Student: The target is an ABC transporter substrate-binding protein from Streptomyces: MGVDFTADSLLSRAAHELSPRAHELIHDVKQCLRREVPELWDEPDIAQMTAENVAEHVVAILFGIEHDIEPRRINPPAADAERARRLAQRGKPVTATLRAFRLAQGLVLDRLLEELSRLTSDAEPINAATRKLIALATEYMDHTSETGVLAFQDERDRQVQWRLFQW

The starting design is a 66-residue minibinder: MSDDDDDDDDDDDEDDDKFVEFIIRILENFAERNADLEDGEVEEAVQKLIRSIREEHKKKKKKKKR

The two are predicted to dock like this:
Amino acid sequence: MGVDFTADSLLSRAAHELSPRAHELIHDVKQCLRREVPELWDEPDIAQMTAENVAEHVVAILFGIEHDIEPRRINPPAADAERARRLAQRGKPVTATLRAFRLAQGLVLDRLLEELSRLTSDAEPINAATRKLIALATEYMDHTSETGVLAFQDERDRQVQWRLFQW
Amino acid sequence: MSDDDDDDDDDDDEDDDKFVEFIIRILENFAERNADLEDGEVEEAVQKLIRSIREEHKKKKKKKKR
């Protein structure tokens, strides 16, 4: 009799197996974003903050899944707000950040699904784990994209207030 | 024209080492930022993961050198 997985134990194990190799996943996400969202990489300070952002979110996702931590309980990276403010200051569209989140999420989900299939050939726990993973990803995206958009808008509002004070 | 030395391997090793140190710093910051989640269990779990990352990195360096 092989290893029997519940959806929860399968997903936790997949994250456990990926976490020591998180640097490979982070590298792959960074390369994807360099190709697909180049505007996040053309200024050195933004590029460095984008690289840190990718690393912070991948670490948070894998740790949260492995340890069954509700996405809303994970504190967002402190640098998310600063990155959003700098993008706003440079006139970059907020949609670049949202597109980057979607692309990164897709790649991370793809690699977790690969790992589920390596751990078992049983379709039923894979299907259940996949459904849970989709729900977690949706909740995490809601949580983190809202934070980034609010910080972006706050900086745009601050820029408008600054202009009003100078007049 | 080079003396059979692999400057790319040296640069790759240094870049890999720096990237691993970067990931470890990210993990330490995550543990600090989320210290309240599980009454100190986050820090312990993060330190175990950091050790796994260091061991995995050591294994890769040994395979590349031989």
């Amino acid at each position: 009799m092989g290893v029997d997985f519940t959806a929860d134990s399968l997903l936790s194990r997949a994250a456990h197996e990926l976490s020591p190799r998180a640097h490979e996943l982070i590298h792959d996400v960074k390369q994807c974003l360099r190709r697909e969202v180049p505007e996040l990489w053309d200024e050195p300070d933004i590029a460095q903050m984008t690289a840190e952002n990718v690393a912070e979110h991948v670490v948070a996702i894998l740790f949260g899944i492995e340890h069954d931590i509700e996405p809303r309980r994970i504190n967002p990276p402190a640098a998310d707000a600063e990155r959003a403010r700098r993008l706003a200051q440079r006139g970059k569209p907020v949609t670049a950040t949202l597109r980057a989140f979607r692309l990164a999420q897709g790649l991370v989900l793809d690699r977790l699904l690969e790992e589920l299939s390596r751990l078992t050939s049983d379709a039923e726990p894979i299907n259940a784990a996949t459904r849970k993973l989709i729900a977690l990803a949706t909740e995490y995206m809601d949580h983190t994209s809202e934070t980034g958009v609010l910080a972006f808008q706050d900086e745009r509002d601050r820029q408008v207030q600054w202009r009003l004070f100078q007049w | 024209m080079s003396d059979d030395d692999d400057d790319d391997d040296d640069d790759d090793d240094e870049d890999d080492d720096k990237f691993v140190e970067f990931i470890i710093r990210i993990l330490e910051n995550f543990a600090e930022r989320n210290a309240d989640l599980e009454d100190g269990e986050v820090e312990e779990a993060v330190q175990k993961l950091i050790r796994s990352i260091r061991e995995e990195h050591k294994k890769k360096k040994k395979k590349k050198k031989r």

Tutor: Every structure and binding effect here is predicted, and none is measured.

Student: How would you characterise the effect of the binder changes F19H, F22L, R33E and E56N?

Tutor: Unfavourable: predicted binding suffers, and the start remains the running best. Binder F19 lies against target H23, I26 and H27, whereas histidine trades that packing for a hydrogen bond to target K30. Leucine at 22 loses target A55 and only grazes E52. R33E keeps its backbone hydrogen bond to target N75 and gains a bond to A78, but stops packing along N75, P76 and P77. Binder position 56 stays marginal. Lost packing probably outweighs the new bonds.

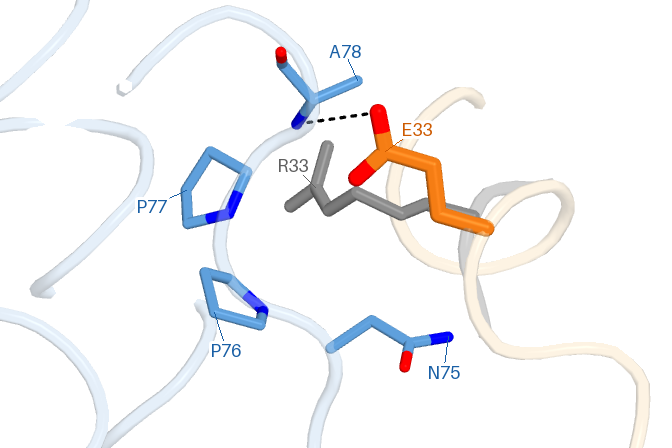
R33E is shown with the old side chain gray, the new one orange, and target N75, P76, P77 and A78 blue. Each close-up shows one of several predicted models, with close polar atoms joined by dashes; the text follows the consensus of the predictions, so the two can differ.

Student: Do N34F, L37K, V42T and A45F cost us anything in binding?

Tutor: Yes, much predicted binding is lost, and no reliable bound arrangement emerges. Beforehand, binder N34 hydrogen-bonds to the target's N75 backbone, L37 rests on target I69 and R73, and V42 and A45 meet target F63. Phenylalanine cannot supply that bond, while lysine and threonine make nonpolar contacts more polar. Any of the changes could contribute.

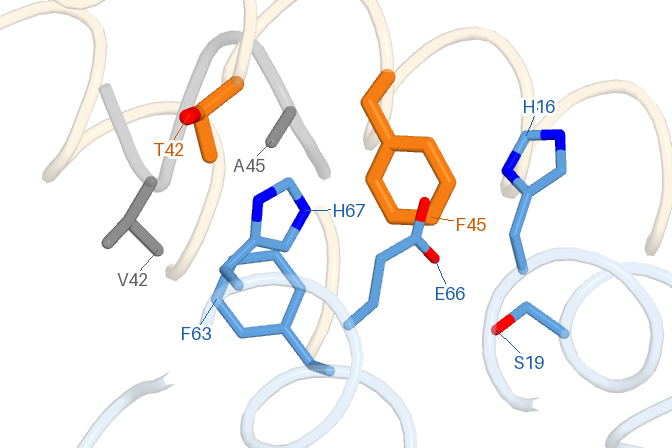
A45F and V42T are shown with target H16, S19, F63, E66 and H67.

Student: Do F19Y, F30M and N34D weaken or strengthen the grip?

Tutor: They greatly weaken the modelled grip, leaving the binder's placement uncertain. Binder F30 originally covers target V59, A60 and F63, a hydrophobic patch that flexible methionine may fill less well. Aspartate at 34 lacks asparagine's hydrogen-bond donor, and tyrosine adds a hydroxyl to the ring beside target I26.

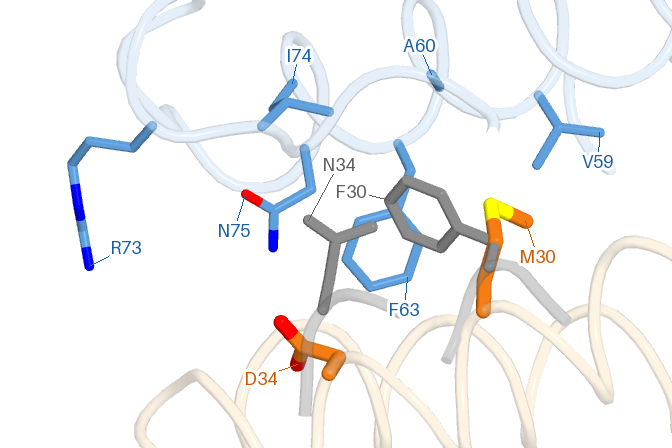
F30M and N34D are overlaid on the earlier pose, near target V59, A60, F63 and N75.

Student: What is the effect of F30I, L37A, A45S and I53L?

Tutor: Very unfavourable: computed binding suffers badly, with no trustworthy complex to inspect. The changes remove the ring over target V59, shorten the side chain reaching target I69, add a hydroxyl by target F63 and reshape a contact with target P20. Poorer hydrophobic fit is a plausible cause.

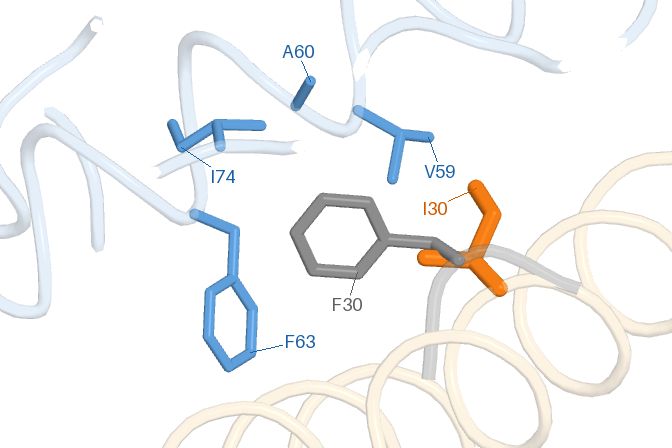
F30I is overlaid on the earlier pose, near target V59, A60, F63 and I74.

Student: Is there a binding cost to I26L with A45T?

Tutor: Yes, a large predicted one, and the binder finds no dependable position. Binder I26 sits on target A55, E56 and V59, and binder A45 on target F63. Leucine branches differently, and threonine adds bulk and polarity, but the old contacts do not explain so large a loss.

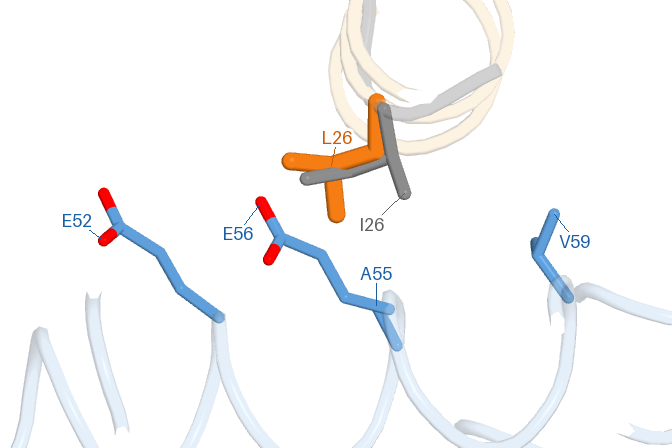
I26L is shown with target E52, A55, E56 and V59.

Student: Is the grip weaker or stronger with F22Y, R33L, N34D and S52I?

Tutor: Far weaker in the prediction, with the new contacts unresolved. The side chains of binder R33 and N34 hydrogen-bond to the target's loop backbone around N75, and neither replacement can donate such bonds. That may release the loop, though added bulk against target A55 or P20 could also matter.

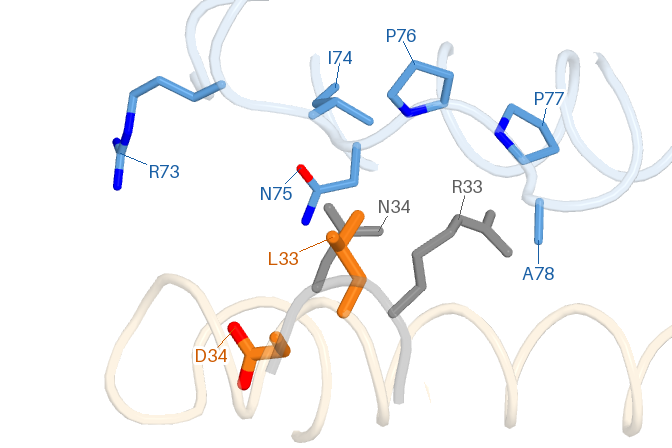
R33L and N34D are overlaid on the earlier pose, beside target residues R73 through A78.

Student: How would you characterise I26V, N29R, S52A and I53V?

Tutor: Favourable: predicted binding improves, and this becomes the running best. Binder N29 has no lasting partner, but the longer, positive arginine forms a salt bridge with target E56. The smaller V26 still meets target A55, E56 and V59, and binder A52 and V53 retain target P20. The bridge is an appealing explanation, although it is not tested alone.

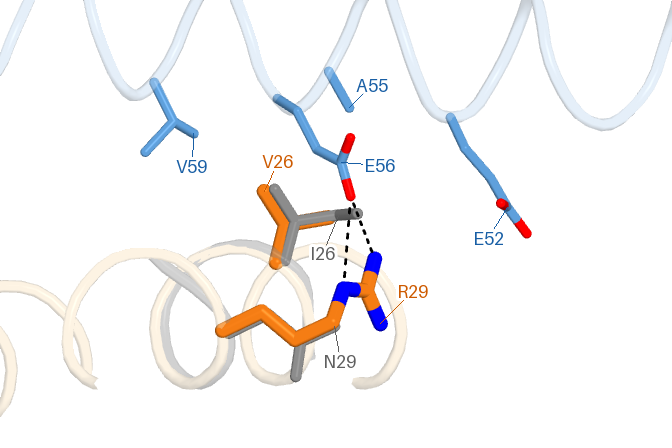
I26V and N29R are shown with target E52, A55, E56 and V59.

Student: Do R29F and F30I cost us anything?

Tutor: Yes, modelled binding falls far below the running best, and the docking becomes uncertain. Phenylalanine cannot keep the salt bridge to target E56, and isoleucine lacks the broad ring that covers target V59, A60 and F63. Both losses may count.

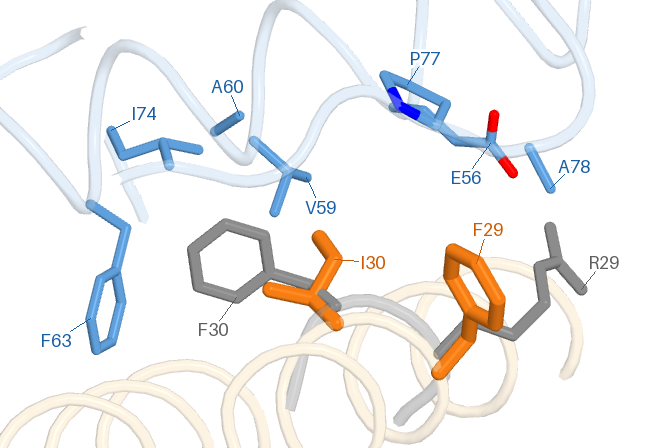
R29F and F30I are overlaid on the earlier pose, near target E56, V59, A60 and F63.

Student: Do F22H, L27V, R29Q and V42F loosen or tighten the grip?

Tutor: They are predicted to loosen it sharply, with no clear binding mode. Neutral glutamine gives up the charge pairing with target E56. Histidine is more polar against target A55, valine may fall short of target V59, and a ring at 42 may crowd target F63.

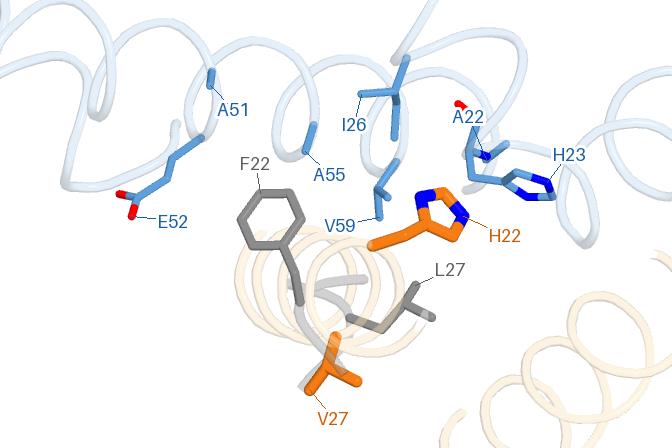
F22H and L27V are overlaid on the earlier pose, near target I26, E52, A55 and V59.

Student: What effect do F30I and L49N have?

Tutor: A strongly unfavourable one: predicted binding suffers, and no convincing complex forms. Binder L49 lies on target S19 and P20, where asparagine offers less nonpolar surface, and the ring over target V59 goes too. Each trial replacing F30 has fared badly, which suggests it matters, though other changes always accompany it.

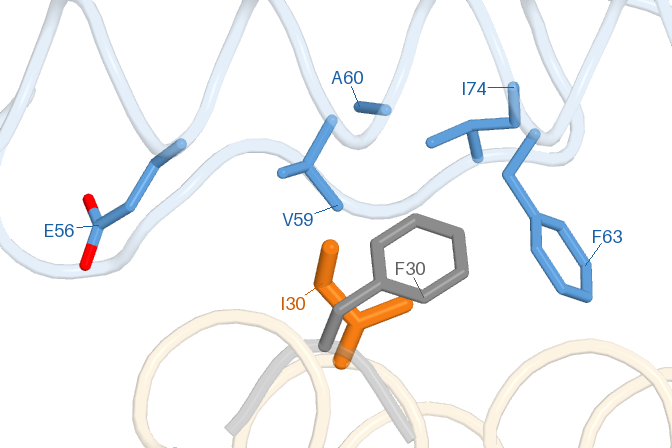
F30I is overlaid on the earlier pose, near target E56, V59, A60, F63 and I74.

Student: Do we give up any binding with N34L and A52I?

Tutor: Yes, a great deal is expected to go, and the binder's position is in doubt. Leucine cannot reproduce binder N34's hydrogen bond to the target's N75 backbone. Isoleucine may also be too bulky where alanine fits against target P20.

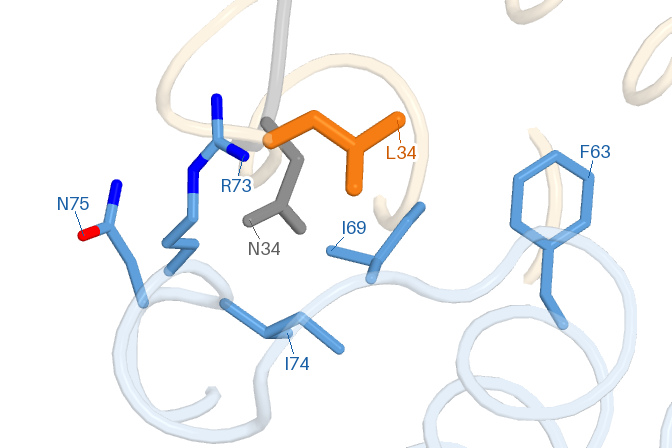
N34L is shown with target F63, I69, R73, I74 and N75.

Student: Do F19W and A45F weaken or strengthen the grip?

Tutor: They strengthen the predicted grip, and both join the running best. Just beforehand, binder F19 packs only against target H23, whereas the larger tryptophan spans I26, H27 and K30. Phenylalanine at 45 keeps target F63 and reaches S19 and L62 as well. Elsewhere, binder R33 gains a salt bridge to target E56, while some packing goes, including binder V46 on target F63. Broader aromatic coverage probably helps. A45F also appears in the second trial, so that loss likely reflects its companions or the different background.

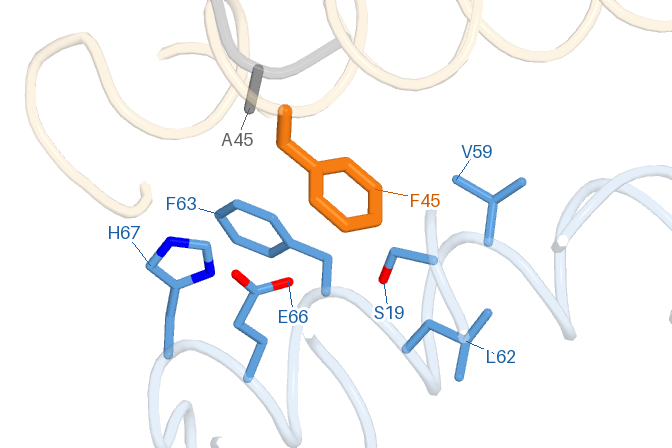
A45F is shown near target S19, L62 and F63, with the old binder overlaid on the new pose.

Student: How would you describe the effect of F22M, V42A and K48R?

Tutor: Favourable: computed binding improves, and all three are carried forward. Binder K48 already hydrogen-bonds to target H16 and pairs with E66. Arginine's broad, donor-rich tip keeps those interactions, and the residue also bonds to H16's backbone and packs against it. Binder M22 retains target A51 and E52 but loses A55, while binder A42 still meets target F63. Binder R25 also gains a salt bridge to target E52. The credit cannot be divided among the changes.

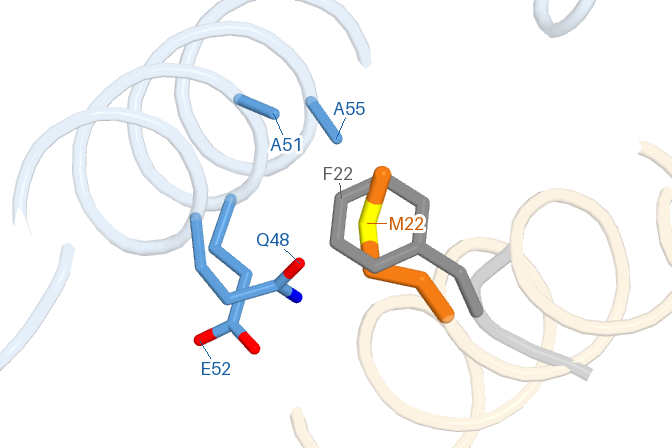
F22M is shown with target Q48, A51, E52 and A55.

Student: Do M22K and E38S cost any binding?

Tutor: Yes, the predicted loss is large. Lysine might seem suited to target E52, yet it finds no stable partner and gives up methionine's packing on target A51 and E52. Binder R25's bridge to E52 disappears too. Serine at 38 leaves target I69 and merely brushes F63, so either site could be responsible.

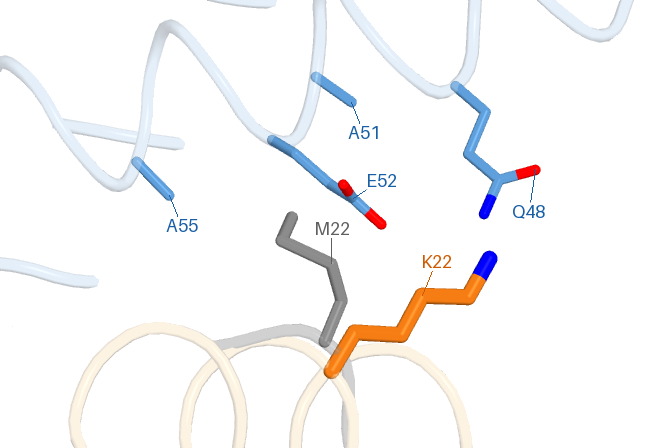
M22K is shown with target Q48, A51, E52 and A55.

Student: Which way do R25I, F45H, R48Y and V53A move the grip?

Tutor: They greatly weaken it in the prediction. Replacing the arginines removes the salt bridges to target E52 and E66 and the bonds to H16, with tyrosine resting on target P20 instead. Histidine at 45 retains only target F63, and alanine at 53 no longer reaches target H23. Charge pairing and packing probably both contribute to the loss.

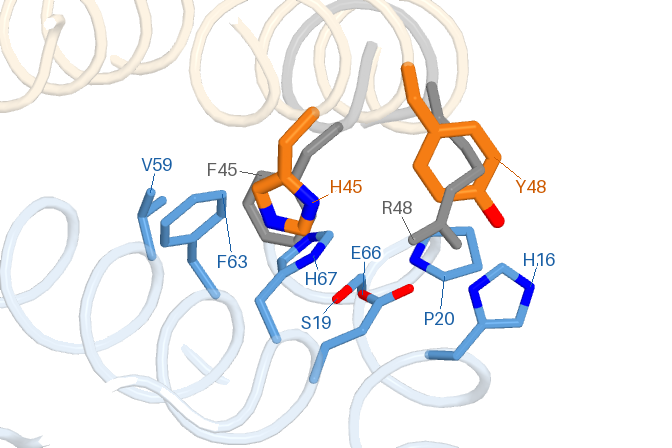
F45H and R48Y are shown with target H16, S19, P20, F63 and E66.

Student: How would you characterise D5N, D12A and H57N?

Tutor: Neutral: predicted binding is essentially unaltered, and the running best stands. None of these binder positions steadily touches the target before or after, which probably explains the indifference.

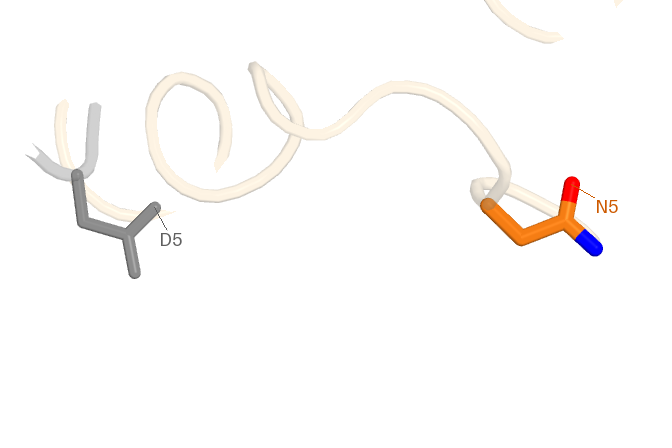
D5N is shown with the old binder overlaid on the new pose and no target residue close enough to draw.

Student: Which design is best overall?

Tutor: The one carrying F19W, F22M, I26V, N29R, V42A, A45F, K48R, S52A and I53V. Its interface is confidently modelled, and it is predicted to bind far better than the start: MSDDDDDDDDDDDEDDDKWVEMIIRVLERFAERNADLEDGEAEEFVQRLIRAVREEHKKKKKKKKR

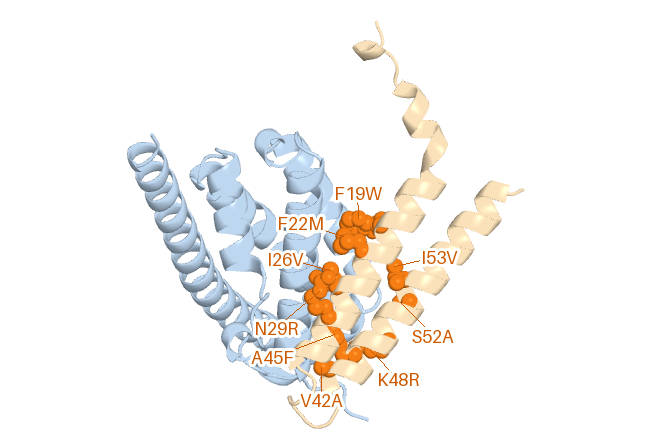
The final complex shows the target in pale blue, the binder in pale orange, and side chains differing from the start as orange spheres.

Student: What does this target want from a binder?

Tutor: The predictions favor broad aromatic side chains at three binder positions: W19 against target I26, H27 and K30, F30 over target V59, A60 and F63, and F45 by target S19, L62 and F63. Around them, they favor methionine at 22 and compact nonpolar residues at 26, 42, 52 and 53. They also favor arginines at 25, 29 and 48, facing target E52, E56 and E66 respectively, with binder R33 and N34 hydrogen-bonding to the target's loop at N75.

They disfavor losing the ring at 30, the donor at 34 or those salt bridges, and placing lysine at 22 or isoleucine at 52. Because every trial combines changes, each of these preferences remains an inference.